Interviewer: The binder covers a patch of loops and neighbouring helices on the flavodoxin-like domain of CYP505E3, a self-sufficient cytochrome P450 monooxygenase from Aspergillus terreus.

The target sequence is: ISFFYGSNSGTCKALAHRLASSLMGRGFTEQKLAALDTVVGNLPTDQPVIIVTTSYDGRPTDDAEEFVRWLESKRPVLQGVSYAVFGCGHHDWAKTFYRIPILIDDLMHKAGATRLTALGTANAAVSDLFSDLELWEETNL

The starting minibinder, 68 residues long, is: LRKTRYDRADLEAVLREKVSEAELRRIIKRLDNPPSDGVDDGVFFIANDGRNYLARPRGDDFTLYDLN

Backbone model:
């Protein structure tokens, strides 16, 4: 399994690392863990992809900006990619709350990628992000 | 998931055991300048022994997450 994150300060990067550690304890192999911008045009088709990201003022994080632009502008063909998205947000920012995780999930599916499970979400206003991640993993992965 | 709450003095003492002085200053500077939306407010770091951590503000205190 490969993990790709969008994270300005490191919270989503930490969530990706925690998820990778948890899945390795269950016998999965981490093939790659990197920022989303490192895989523009190079999403793997031979392994599942898990994306962990957030919105920053309704926009991608700095390390995910090119990835989102690629999906929106080039409209790549992603047939053969299997993916899941986990998105972080805070409901006090209601207009921008999960905008980027939702956008990525929608654009990848429309591009022909196979959604492995429904978008996972964590609302920092009401719960611990790591507890939400753990529940999502346990239930869906 | 193991997490521990520290005040600033205790966090700095713990970080001195885990990272270089330069990395300690980087971590503290970033914690003092959190993002405006409040979601991506943590600082990810790798300790000298290779272990992964996240430090997050929590009111006037901090929470240190052991991600391993």
């Amino acid at each position: 399994i490969s993990f790709f994150y969008g994270s300005n300060s490191g919270t989503c990067k930490a969530l990706a690392h925690r998820l990778a550690s948890s899945l390795m304890g269950r016998g999965f192999t981490e093939q790659k863990l990197a920022a989303l911008d490192t895989v523009v045009g190079n999403l793997p088709t031979d392994q599942p992809v898990i994306i962990v990201t957030t919105s920053y003022d309704g926009r991608p994080t700095d390390d995910a900006e090119e990835f989102v632009r690629w999906l929106e502008s080039k409209r790549p063909v992603l047939q053969g990619v299997s993916y899941a998205v986990f998105g972080c947000g805070h409901h006090d920012w209601a207009k921008t709350f999960y905008r980027i995780p939702i956008l990525i999930d929608d654009l990848m599916h429309k591009a022909g990628a196979t959604r492995l499970t429904a978008l996972g979400t964590a609302n920092a206003a009401v719960s611990d992000l790591f507890s939400d991640l753990e529940l999502w993993e346990e239930t869906n992965l | 998931l193991r997490k521990t709450r520290y005040d600033r003095a205790d966090l700095e003492a713990v970080l001195r055991e885990k990272v270089s002085e330069a990395e300690l200053r980087r971590i503290i500077k970033r914690l003092d300048n959190p993002p405006s939306d409040g979601v991506d407010d943590g600082v990810f770091f790798i300790a000298n022994d290779g272990r992964n951590y996240l430090a997050r503000p929590r009111g006037d205190d901090f929470t240190l997450y052991d991600l391993n």

How do they meet?

Designer: A binder loop lies across the target's loops, while the binder's strands and ends rest against its helices. Every structure and outcome here is a computational estimate, not a measurement.

Interviewer: Is the first swap, G42T, bad news for binding?

Designer: Yes, it's predicted to be, so glycine stays. The backbone of binder loop residue Gly42 hydrogen-bonds to target Thr11, but with threonine no reliable bound arrangement emerges. Branching so near the backbone may suit this loop poorly.

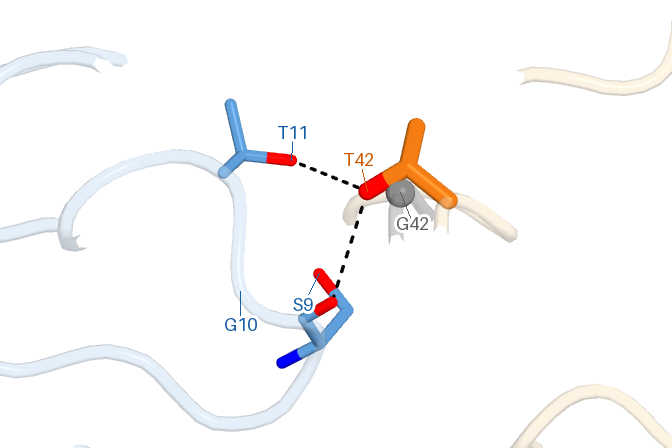
G42T beside target Ser9, Gly10 and Thr11, with the old side chain gray, the new one orange and target residues blue. Throughout, dashed lines are the polar contacts of just the one model drawn; the text goes by what most predictions agree on, which may be fewer bonds.

Interviewer: What is the expected outcome of D37N?

Designer: Probably slightly improved binding, making this the best design so far. In the binder's loop, Asp37 touches target Tyr56 and Trp93. Asparagine keeps Tyr56, loses Trp93 and hydrogen-bonds to the backbone of target Ser55. Its amide can donate hydrogen bonds, unlike aspartate's carboxylate, which may help.

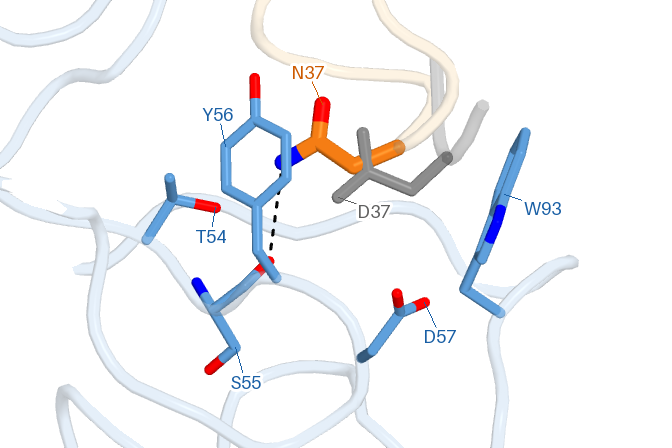
D37N with target Ser55, Tyr56 and Trp93.

Interviewer: If we add D41V, should we expect improvement?

Designer: No, expect no meaningful change, so aspartate stays. Binder Asp41 only grazes target Ser9 and Thr11. Valine gains a backbone hydrogen bond to Thr11 while binder Val39 loses its own, possibly an even trade.

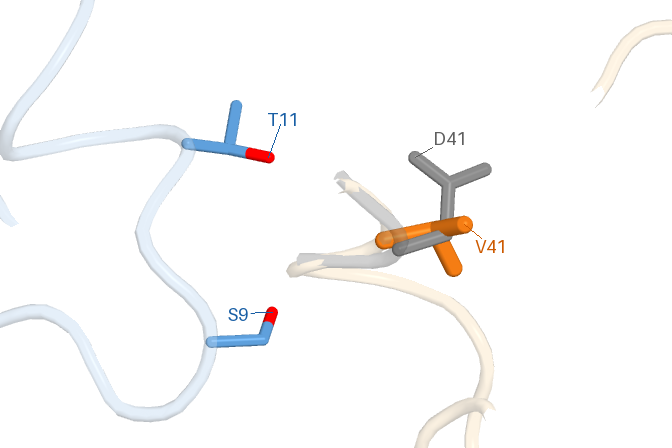
D41V near target Ser9 and Thr11.

Interviewer: Your verdict on G38P: help, hindrance or neither?

Designer: A slight predicted help, and it carries forward. Binder Gly38 hardly reaches target His90 and Trp93, whereas proline rests against both. Its ring offers those aromatics a nonpolar surface and may also stiffen the loop.

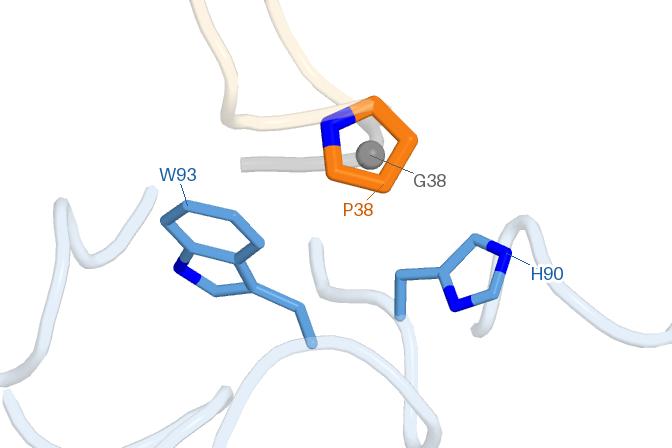
G38P beside target His90 and Trp93.

Interviewer: How does F44H affect the bound state?

Designer: It's predicted to be destabilised, so phenylalanine stays. From a binder strand, Phe44 lies against target Gly10, Lys13, Ala14 and His17. With histidine, the binder cannot be placed convincingly. A smaller, more polar ring probably covers this helix less well.

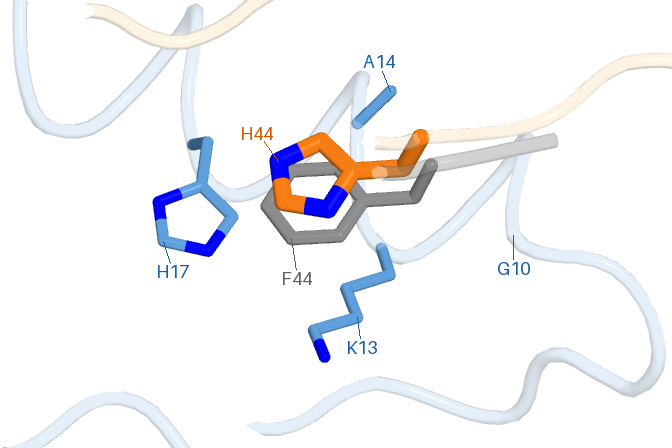
F44H with target Gly10, Lys13, Ala14 and His17.

Interviewer: Is L54T bad news?

Designer: Yes, slightly, in the prediction, and it's dropped. Binder strand residue Leu54 touches target Ala14 and Phe130, while threonine keeps only Phe130. Binder Asp40 also loses hydrogen bonds. A hydroxyl may be unwelcome in this nonpolar spot.

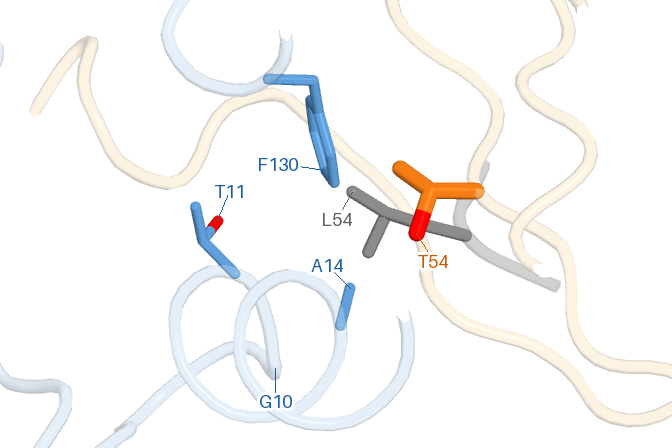
L54T near target Ala14 and Phe130.

Interviewer: What should we expect from V39F?

Designer: Probably unchanged binding, so valine remains. Binder Val39 sits against target Cys88, Gly89 and His90. Phenylalanine reaches further, including to target Ala124 and Leu129, but binder Asn37 loses target Tyr56 and binder Asp40 loses target Asn8. The gains and losses may cancel.

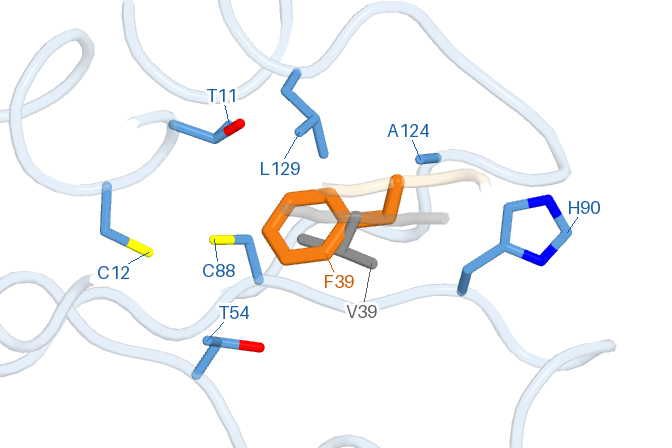
V39F among target Cys88, His90, Ala124 and Leu129.

Interviewer: Would P35V+D40Q+N68D improve the binder?

Designer: No, expect little change, and none is kept. Binder Asp40 hydrogen-bonds along the target backbone from Asn8 to Thr11. Glutamine gives up most of that but bonds to target Tyr56, perhaps compensating. Binder Val35 loses proline's faint contacts, and binder residue 68 shifts its backbone bond from target Arg18 to Ser21.

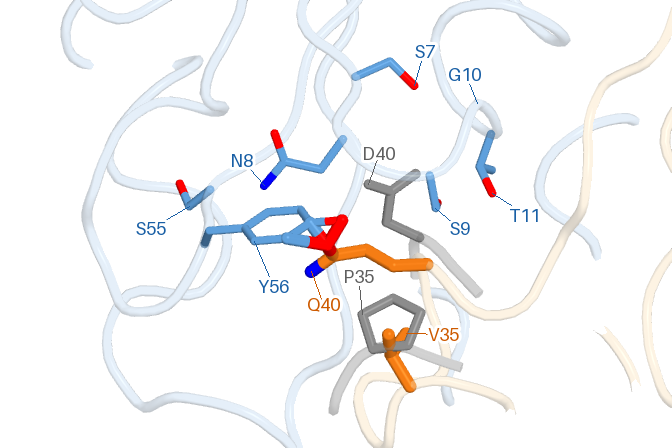
D40Q and P35V with target Asn8, Ser9, Thr11 and Tyr56.

Interviewer: Is R30K+S36P+G42A a help or a hindrance?

Designer: Neither, by the prediction, so it's set aside. In a binder helix, Lys30 loses arginine's hydrogen bond to target Ser9, while binder Ala42 gains one to that serine through its backbone. Binder Pro36 touches target Trp93, as serine does.

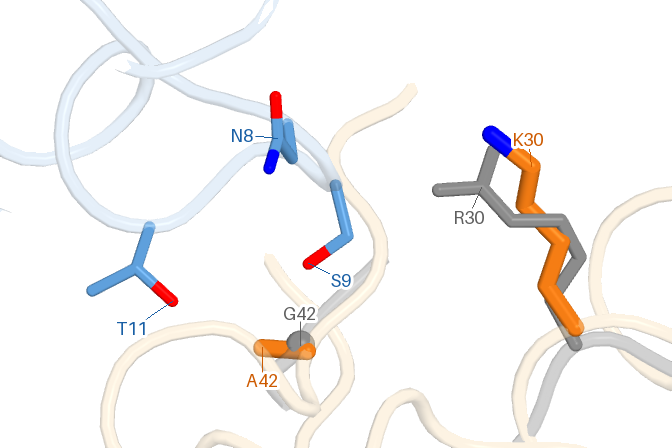
G42A and R30K near target Asn8, Ser9 and Thr11.

Interviewer: How would you characterise the impact of L54A?

Designer: The modelled bound state is about as stable, and leucine stays in the best design so far. Alanine largely withdraws from target Ala14 and Phe130, while binder Asp40 gains a hydrogen bond to target Ser7. Leucine's bulk seems dispensable, so threonine's small penalty probably reflects polarity or shape.

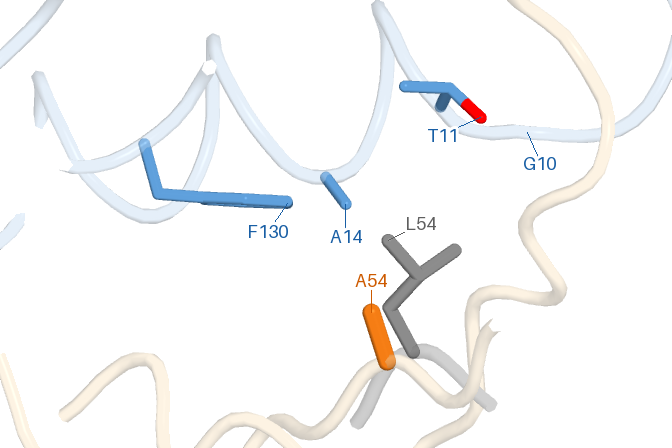
L54A near target Thr11, Ala14 and Phe130.

Interviewer: Is S36P+D41V+G42M bad news for binding?

Designer: No, it's computed to be neither good nor bad, and isn't kept. Binder Pro36 retains target Trp93, and binder Val41 makes no lasting contact. Binder Met42, like glycine, only skims the surface, here at target Ser9, Thr11 and Leu129.

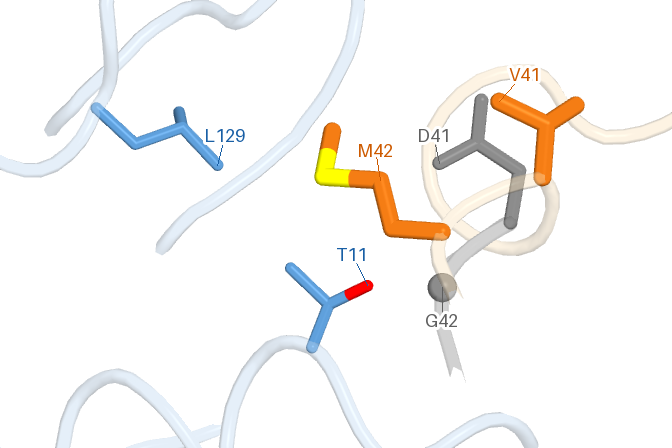
G42M and D41V with target Thr11 and Leu129.

Interviewer: What is the expected outcome of L1R+K3N+P38I?

Designer: Probably diminished binding, so all are dropped. Replacing binder Leu1 trades packing against target Arg18 and Phe130 for a backbone bond to target Glu134. Replacing binder Lys3 removes a salt bridge to target Asp128. Binder Ile38 still meets target His90 and Trp93, which hints that the damage lies at the binder's N-terminus, though no swap is isolated.

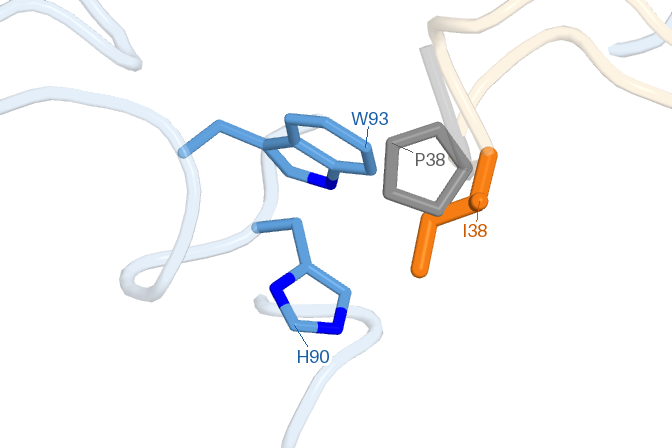
P38I beside target His90 and Trp93.

Interviewer: Should we expect improvement from L1E+N37F+L67E?

Designer: No, expect a large decline, and it's discarded. Binder Leu1 and Leu67 both touch target Phe130, and binder Asn37 meets target Tyr56 and Trp93. The variant has no trustworthy placement. Charges beside Phe130 could be costly, as could a bulky ring in the loop, but this round cannot separate them.

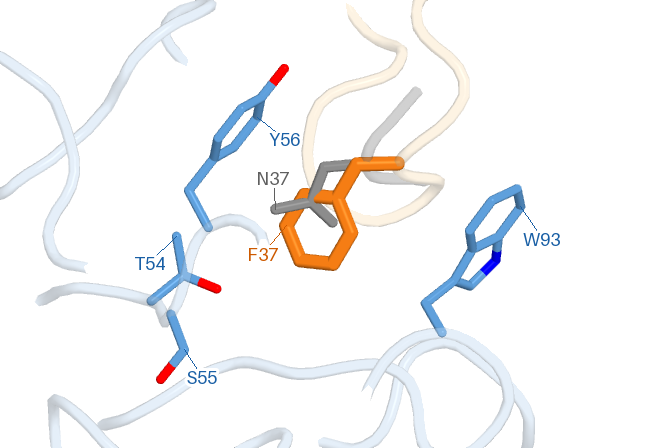
N37F with target Ser55, Tyr56 and Trp93.

Interviewer: What's your verdict on S36W+D40Y+N52H?

Designer: A predicted hindrance, also discarded. Binder Ser36 touches target Trp93, binder Asn52 touches target His17, and binder Asp40 nestles against the target backbone around Ser9. How the variant sits is uncertain, so contacts cannot explain the result, though the large aromatics might crowd the loop.

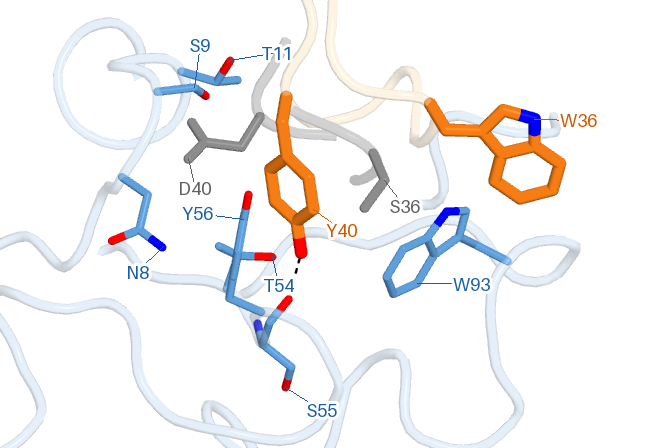
D40Y and S36W near target Asn8, Ser9, Tyr56 and Trp93.

Interviewer: What does T4I+G42M+L54A do to the bound state?

Designer: It's predicted to be greatly stabilised, making this the best design so far. Where glycine scarcely makes contact, binder Met42 presses against target Thr11 and Phe130, with a backbone hydrogen bond to Thr11. Binder Ala54 gives up Phe130, and binder Asn37 gains a hydrogen bond to target Asp57.

L54A is neutral alone, as is the round containing G42M with binder Leu54 intact, so alanine may be making room for methionine. Binder residue 4 has no consistent target contact before or after, but an indirect contribution remains possible.

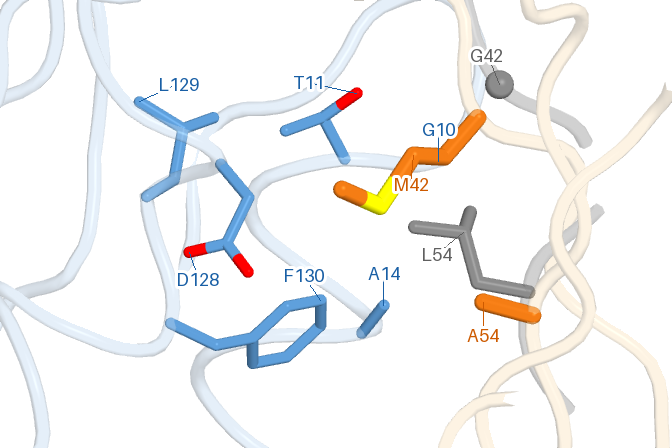
G42M and L54A with target Thr11, Ala14 and Phe130.

Interviewer: Is going back to glycine with P38G bad news?

Designer: Yes, predicted binding weakens, so proline stays. Glycine loses the packing against target His90 and Trp93, and binder Asn37 loses its bond to target Asp57. That fits the idea that proline both supplies contact and steadies its neighbours.

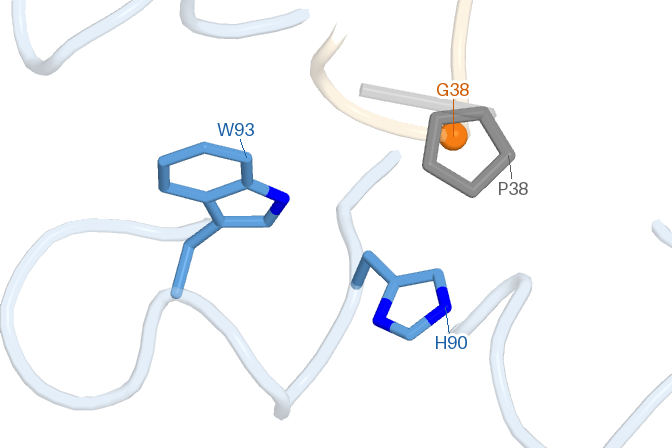
P38G beside target His90 and Trp93.

Interviewer: Which design comes out best overall?

Designer: The one carrying T4I+D37N+G38P+G42M+L54A. It is predicted to bind far better than the start, with moderate confidence in the modelled interface.

Its sequence is: LRKIRYDRADLEAVLREKVSEAELRRIIKRLDNPPSNPVDDMVFFIANDGRNYAARPRGDDFTLYDLN

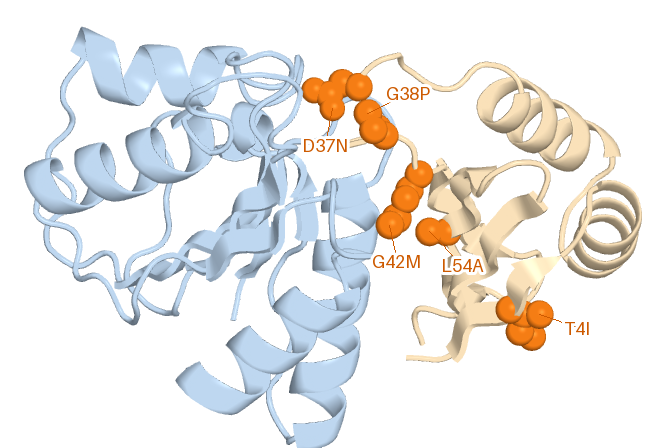
The whole final complex, with the target pale blue, the binder pale orange and side chains that differ from the start as orange spheres.

Interviewer: So what does this target want from a binder?

Designer: The predictions favor a closely fitted loop. Binder position 37 suits an amide beside target Tyr56 and Asp57, and position 38 a proline against target His90 and Trp93. Valine suffices at binder position 39. Binder Asp40 hydrogen-bonds along target Ser7 to Thr11, although glutamine is tolerated in one combination.

They also favor nonpolar cover for the target's helices: binder Phe44 over target Ala14 and His17, and binder Leu1, Met42, Tyr65 and Leu67 around target Phe130. The methionine appears to need a small neighbour at binder position 54. Nearby, binder Lys3 pairs with target Asp128.

In the binder, they argue against threonine at 42 or 54, histidine at 44 and glycine at 38. Charges at 1 and 67, loss of Lys3, and large aromatics at 36, 37 or 40 also look risky, though that evidence comes only from combined swaps.